Designing a minibinder against an ArsR family regulator

The target is an ArsR family transcriptional regulator from Actinomycetota.

Target sequence: MTEPHELFSALGDRTRLGVLTALARSGPATATELAATIPVTRQAISKHLAALDAVGLVTRHQEGREVRYQFEADALDTVASWATDTAGTWDRRLDRLRRSLE

Starting binder sequence: SSERDREIAEKLERLREAARRGTLDRDDAVRTLEEVLELAPDDPIARFLHRIGAIAAGDDGQRSQFPSVVENVLDFERAITQ

Predicted complex (target, then binder):
């Protein structure tokens, strides 16, 4: 279950979003493979991946002795829906009111 | 249509530029995102940032982080689209 501060922390780091971008463009990868193309240490890559995994923007998969990380295609919708459901009754009421006033 | 898509892109770029310059106001950003959602109700990036802006209203720390999140997410979107 993702807390708001975890989400803001995960998305507030430019390098971490660079890791996410690499996964989104190139497909599943290991931390070693990402470190070959992103100018940070493999340890830093692993920490970024853990933070992204914690909020559901990537998933990790064990494939033999390797761990691969994959960007989730609808991850932003999933995360947004969770945040909406947690606090979203008020937002839905406001949306109905806005539509009715046109 | 290409005119609708162009208007959406201009609105999002305005947010991205304001965030980069350090001049992004949360209330202005939320209003702009609502305009994007009127044009494209299913836009996942706009839906996400709109919700993040609402969450940020309730916490000074998250309010201060909101511009970085806006810039980073919009940079991500640009990087993964044609």
């Amino acid at each position: 279950m993702t807390e708001p501060h975890e989400l803001f922390s995960a998305l507030g780091d430019r390098t971490r979003l660079g890791v996410l971008t690499a996964l989104a463009r190139s497909g599943p990868a290991t931390a070693t493979e990402l470190a070959a193309t992103i100018p940070v240490t493999r340890q830093a890559i692993s920490k970024h991946l853990a933070a992204l995994d914690a909020v559901g923007l990537v998933t990790r998969h064990q494939e033999g002795r390797e761990v691969r990380y994959q960007f989730e295609a609808d991850a932003l919708d999933t995360v947004a829906s969770w945040a909406t459901d947690t606090a979203g009754t008020w937002d839905r009421r406001l949306d109905r009111l806005r539509r009715s006033l046109e | 249509s290409s005119e609708r898509d162009r208007e959406i892109a201009e609105k999002l770029e305005r947010l991205r530029e304001a965030a980069r310059r350090g001049t992004l106001d949360r209330d202005d950003a939320v209003r702009t995102l609502e305009e994007v959602l009127e044009l494209a109700p299913d836009d996942p990036i706009a839906r996400f940032l709109h919700r993040i802006g609402a969450i940020a209203a309730g916490d000074d720390g998250q309010r201060s982080q909101f511009p970085s999140v806006v810039e980073n997410v919009l940079d991500f979107e640009r990087a993964i689209t044609q």

Every structure and every judgment about binding here comes from computation, not from experiment.

Variant 1. The substitution I52L changes a residue in binder helix 3 that rests against target L7 and F8. The calculation strongly favors it over the starting design, and it becomes the template, the best design so far on which further substitutions are made. Leucine keeps both contacts, while binder F66 now meets target F8 and binder N72 loses its hydrogen bond to the backbone of target G12. Leucine branches farther from the backbone than isoleucine, which may let the binder settle more snugly around F8.

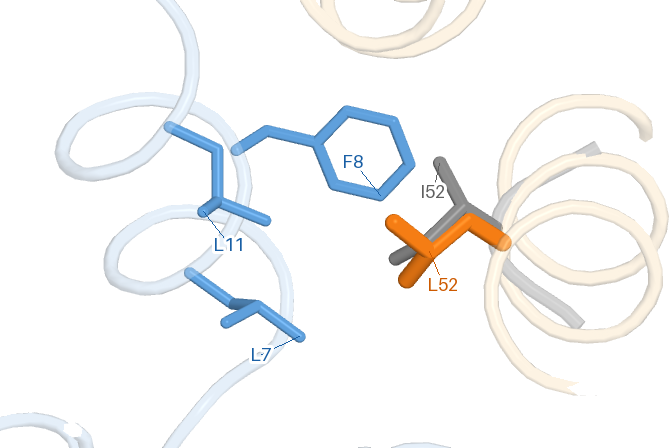
Binder I52L with target L7, F8 and L11, showing the old side chain in gray, the new one in orange and target residues in blue. These views use one predicted model apiece and draw its polar contacts as dashes; only those that persist from model to model count as bonds in the text.

Variant 2. Q62R replaces a glutamine in binder helix 4 that touches target P4 and F8. The calculation has no clear preference, so the template stays. Arginine touches the same pair, and binder N72 loses contact with target L17. The aliphatic stretch of either side chain probably serves this nonpolar patch about equally.

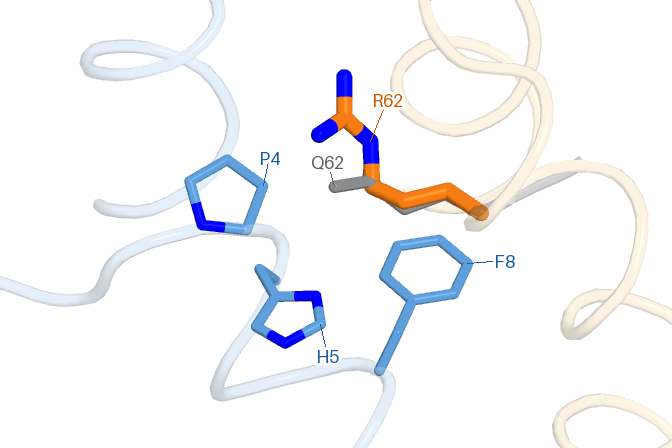
Binder Q62R beside target P4, H5 and F8.

Variant 3. E34D, A56L and E71V are made together. Binder E34 has no steady target contact, A56 touches target F8, and binder E71 forms a salt bridge with target R14. The combination is strongly disfavored and is dropped. The binder cannot be placed reliably, so its new contacts are unknown. Crowding near F8 and removal of the charge that pairs with R14 are both plausible causes.

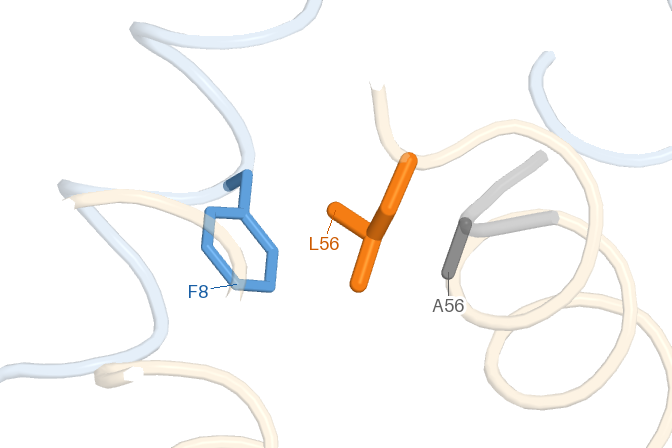
Binder A56L with target F8.

Variant 4. This variant combines F48S, Q62D and Q65A. Binder F48 lies against target L11, L76 and A80, both glutamines touch target F8, and Q62 also reaches target P4. The calculation disfavors the set by a wide margin. The serine keeps A80 and hydrogen bonds to the L76 backbone, the aspartate keeps only F8, and the alanine just grazes that ring. Binder N72 regains its bond to target G12 and binder F76 reaches target L76, but these gains apparently cannot offset the nonpolar surface that the shorter side chains give up.

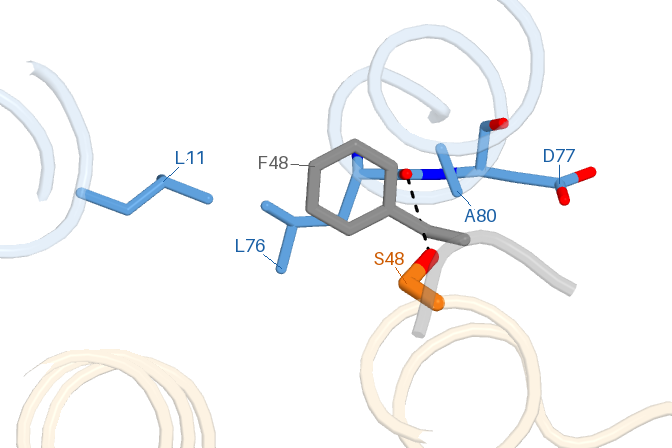
Binder F48S near target L11, L76, D77 and A80.

Variant 5. I45R alters a helix 3 isoleucine that only brushes target L76. It is disfavored by the calculation, and the template is kept. The arginine finds no lasting partner on the target. Even a light hydrophobic contact may be useful here, or a charge may be awkward beside the target's leucine.

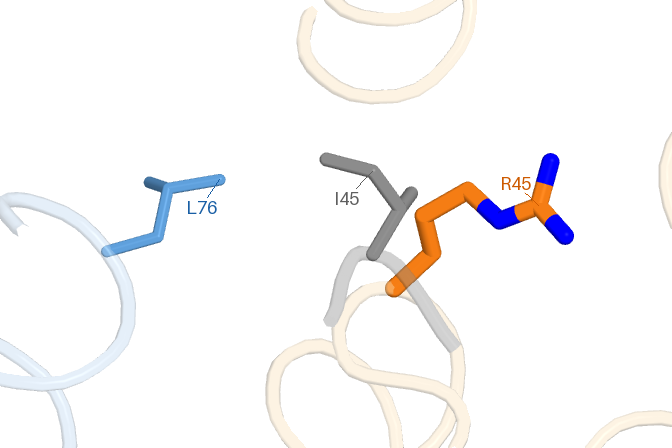
Binder I45R next to target L76.

Variant 6. F76W enlarges the helix 4 ring that sits among target L17, L20, T21, A24 and F71. The result is neither favored nor disfavored, and it is not carried forward. Tryptophan gives up target L17 and A24 and picks up target L76, while binder I80 closes onto target T21, A24 and R25. The gains and losses seem to balance, suggesting that this largely hydrophobic patch accepts either ring.

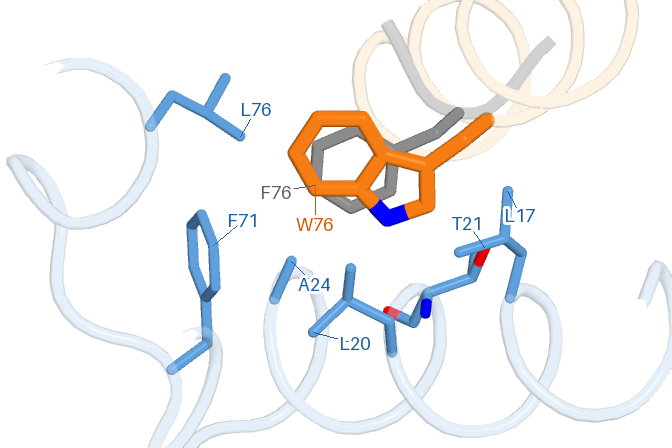
Binder F76W among target L17, L20, T21, A24, F71 and L76.

Variant 7. L52F puts a ring in place of the leucine that contacts target L7 and F8. The calculation strongly disfavors it, so leucine stays. Phenylalanine keeps both contacts and adds target L11, and binder N72 regains its bond to target G12, but binder A56 parts from target F8. The ring may be too bulky for helix 3 to sit well. With leucine preferred over both isoleucine and phenylalanine, shape appears to matter more than added contact.

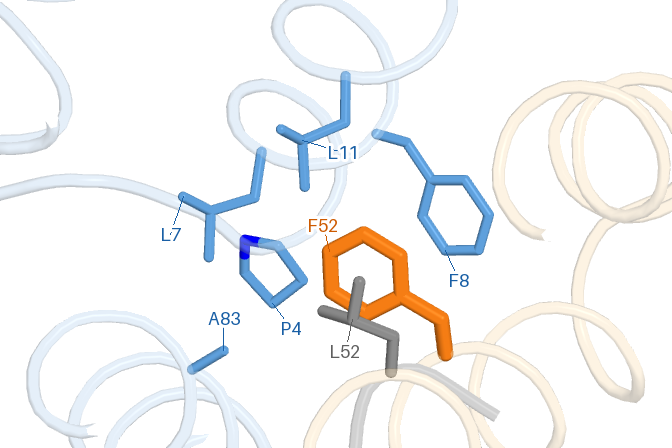
Binder L52F with target P4, L7, F8, L11 and A83.

Variant 8. A54Q, Q65R and L74F come as a group. Of the original binder residues, only Q65 steadily touches the target, at F8. The group is heavily disfavored and is set aside. The arginine still meets F8 and the other two positions remain out of contact, yet the binder shifts on the target. The contacts do not reveal which substitution is responsible.

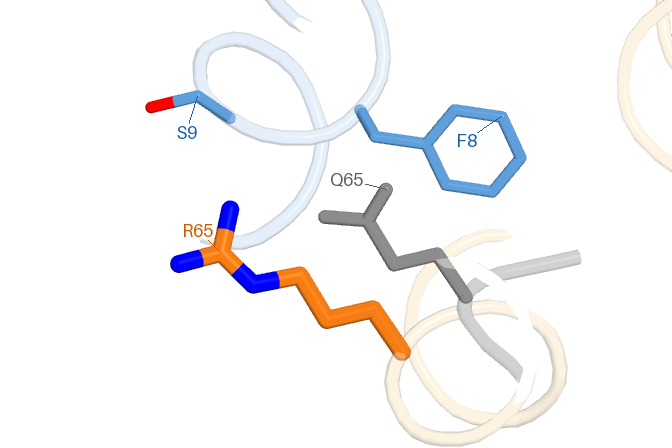
Binder Q65R beside target F8 and S9.

Variant 9. The substitutions are P41L, I55V and I80F. Binder P41 sits in a loop without a steady target partner, I55 contacts target P4, F8, A83 and T84, and binder I80 skims target T21, A24 and R25. The calculation strongly disfavors this variant, leaving the template in place. No dependable binding arrangement emerges. Valine may cover the nonpolar patch less well, though a loosened loop or an oversized ring could also contribute.

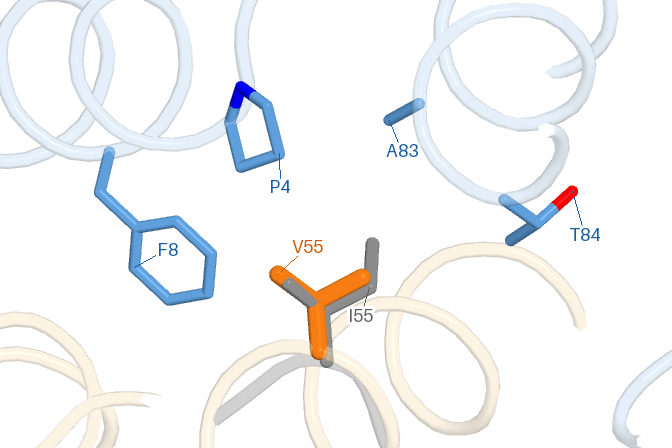
Binder I55V, with the variant overlaid on the earlier design's pose, near target P4, F8, A83 and T84.

Variant 10. P41Y, I55Y and E71D change the same loop proline, the isoleucine spanning target P4, F8, A83 and T84, and the glutamate paired with target R14. This set is also strongly disfavored and discarded. Binder Y41 hydrogen bonds to target D91, but binder Y55 touches only target P4 and W82, and the salt bridge disappears. Aspartate keeps the charge yet is probably too short to reach R14, and tyrosine may fit the isoleucine's space poorly. Either could account for the result.

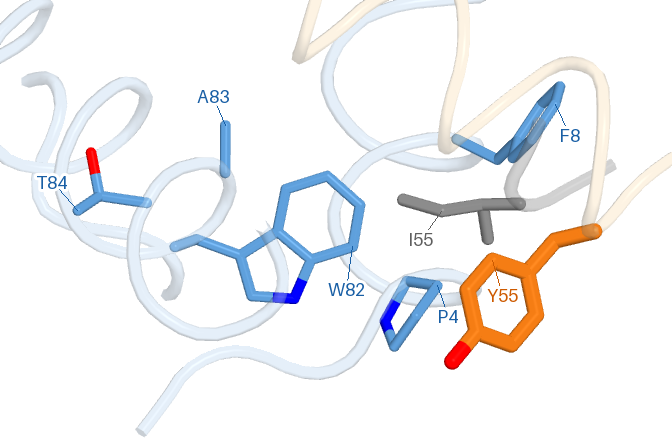
Binder I55Y with target P4, F8, W82, A83 and T84.

Variant 11. F48L, Q62Y and S68A are made together. Binder F48 contacts target L11, L76 and A80, binder Q62 contacts target P4 and F8, and binder S68 grazes target G12. The calculation favors the combination, and all three join I52L in the new template. The tyrosine lies against target P4, H5 and F8 and hydrogen bonds to the H5 backbone. The leucine only brushes target L11, L76 and V79, and the alanine has no steady contact. Binder N72 recovers its bond to target G12, while binder A56 leaves target F8. The tyrosine's wider coverage is an attractive explanation, but no variant tests it alone.

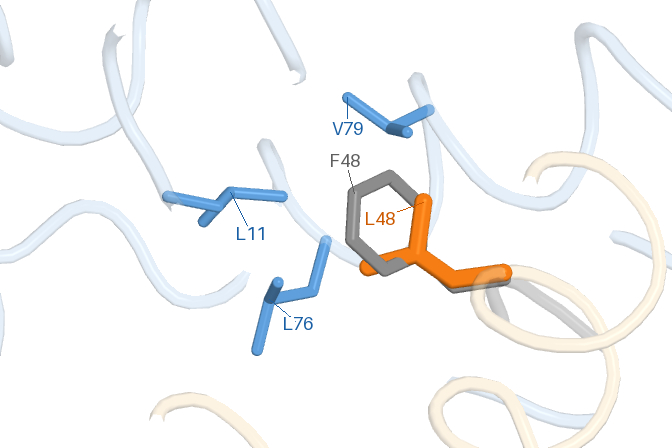
Binder F48L, with the old binder overlaid on the new pose, near target L11, L76 and V79.

Variant 12. E7R, V36A and A54R alter binder helices 1, 2 and 3, at positions lacking steady target contacts. The calculation rates the variant about level with the template, which is retained. Binder R54 forms a salt bridge with target D91, and binder N72 loses its bond to target G12. Salt bridges at the rim of an interface compete with water, which may be why this one brings no evident gain.

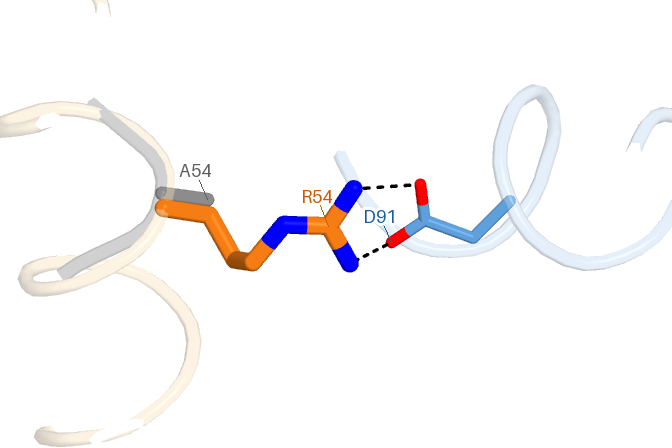
Binder A54R and target D91, with the old binder overlaid on the new pose.

Variant 13. D60P replaces an aspartate near the start of binder helix 4 that has no regular target partner. It is neither favored nor disfavored and is not adopted. Proline also stays clear of the target. It is likely tolerated because the first turn of a helix does not need the backbone NH that proline lacks.

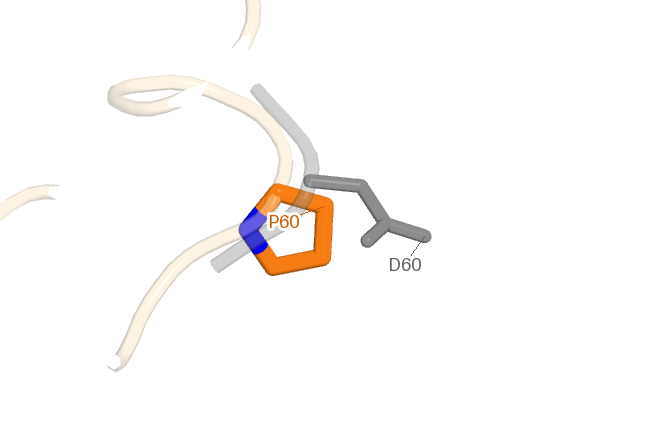
Binder D60P, with no target residue near enough to draw.

Variant 14. V36A and A54R now accompany the loop substitution A40D, and none of the original residues steadily engages the target. The calculation is again indifferent, so the template stands. The new side chains make no lasting target contacts, not even the arginine. Elsewhere, binder P44 meets target D77 and binder R47 hydrogen bonds to target S81, while the bond from binder N72 to target G12 is lost. These adjustments seem to have little net effect.

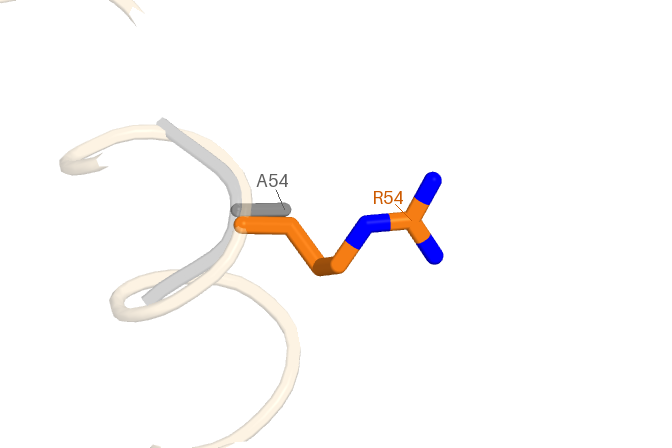
Binder A54R, with the old binder overlaid on the new pose and no target residue close enough to show.

Variant 15. This variant carries R51L, E77V and A79G. Binder R51 leans on target W82, binder E77 has no steady partner, and the backbone of binder A79 hydrogen bonds to target R25. It is strongly disfavored by the calculation and is dropped. The leucine moves to target A83 and A87, the valine stays unengaged, and the glycine keeps the backbone bond. The binder shifts, separating its I55 from target F8 and its N72 from target R14. Losing arginine's long contact with the tryptophan could be the cause, as could a helix weakened by glycine and valine.

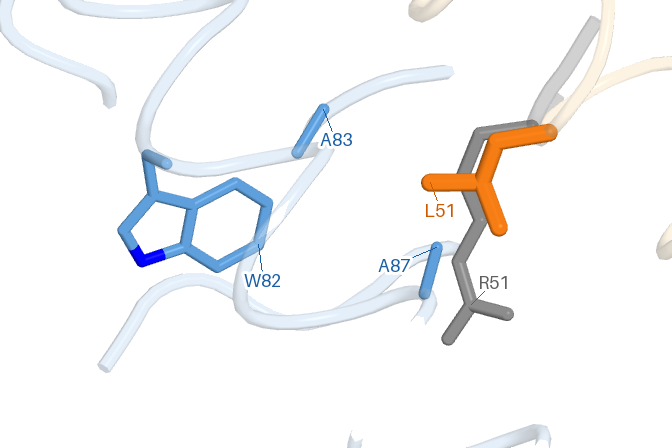
Binder R51L with target W82, A83 and A87.

Variant 16. E7R, A40D and A54R are combined, all at binder positions without regular target contact. The calculation favors neither this variant nor the template, so nothing is carried forward. The new residues find no steady partners, and binder I55 loses contact with target F8. The salt bridge from binder R54 to target D91 is again absent, suggesting that it is a marginal interaction.

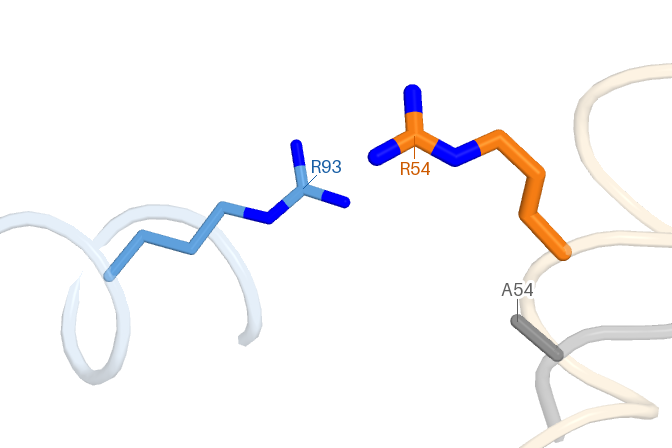
Binder A54R near target R93.

Variant 17. V36A is made alone, at a helix 2 position that does not steadily touch the target. The outcome is essentially unchanged, and the template keeps its valine. Alanine makes no steady target contact either, so the interface appears insensitive to this trimming.

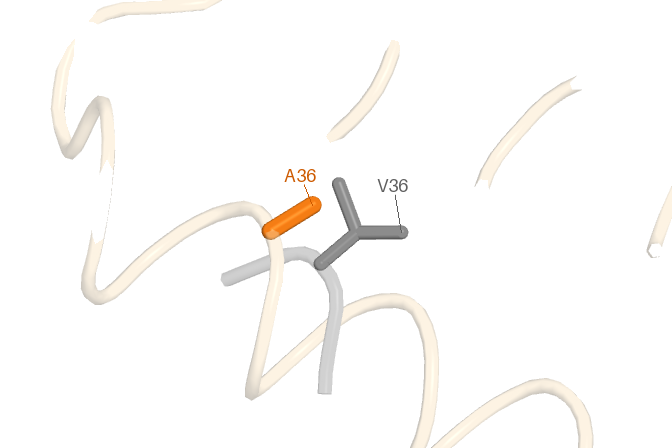
Binder V36A, with no target residue within drawing range.

Variant 18. R51M, L52V and I55E all fall in binder helix 3. The arginine touches target W82, the leucine target L7 and F8, and the isoleucine target P4 and F8. The calculation disfavors the trio by a large margin. Methionine trades W82 for target L7, A83 and A87, valine keeps only F8, and glutamate remains against P4 and F8. Binder P44 gains target D77 and binder L48 gains target L7 and L11, but binder F66 loses F8. A charge against nonpolar residues and thinner packing around F8 are likely costs, although the three effects cannot be separated.

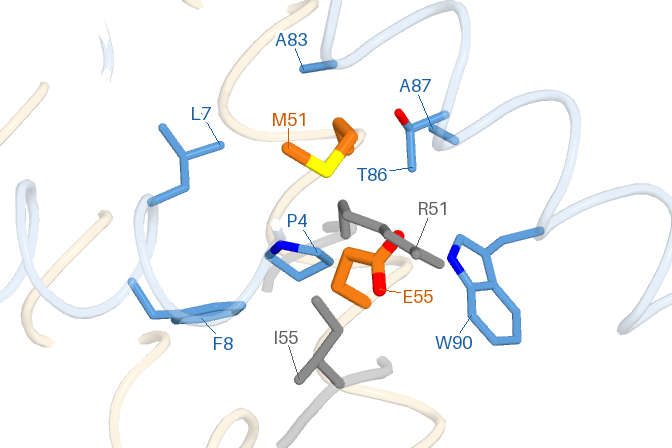
Binder I55E and R51M with target P4, L7, F8, A83, T86, A87 and W90.

The best design overall is variant 11, which carries F48L, I52L, Q62Y and S68A. The calculation strongly favors it over the starting design, and its interface is predicted with confidence.

Final binder sequence: SSERDREIAEKLERLREAARRGTLDRDDAVRTLEEVLELAPDDPIARLLHRLGAIAAGDDGYRSQFPAVVENVLDFERAITQ

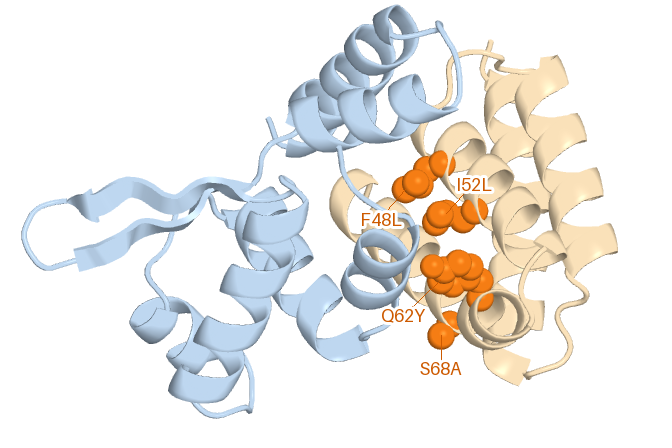
The whole final complex, with the target in pale blue, the binder in pale orange and side chains that differ from the start as orange spheres.

Against this target, the predictions favor a binder that closely surrounds target F8 and its neighbors P4, L7 and L11. Binder L52, I55, Y62, Q65, F66, V69 and V73 supply that surface. The clearest preference is for leucine at binder position 52, over both isoleucine and phenylalanine. Tyrosine at 62, which also bonds to the target H5 backbone, is favored in company with leucine at 48 and alanine at 68. Nearby, binder I45 provides a nonpolar contact with target L76, and binder R51 lies against target W82.

Along helix 4, the favored design offers acidic E71 and D75 to target R14. It uses its N72 amide to bond to the backbone of target L11 and G12, although the G12 bond comes and goes without tracking the outcome. An aromatic ring at binder position 76, either phenylalanine or tryptophan, covers the patch around target L20 and F71, and the binder A79 backbone bonds to target R25.

The predictions argue against phenylalanine at binder position 52 and arginine at 45. Every variant that changes binder R51, I55, Q65 or E71 is also strongly disfavored, so these residues are sensible to keep, with the caution that each is changed only alongside others. Substitutions tried at binder positions 7, 36, 40 and 60, like arginine at 54, bring no predicted gain in binding.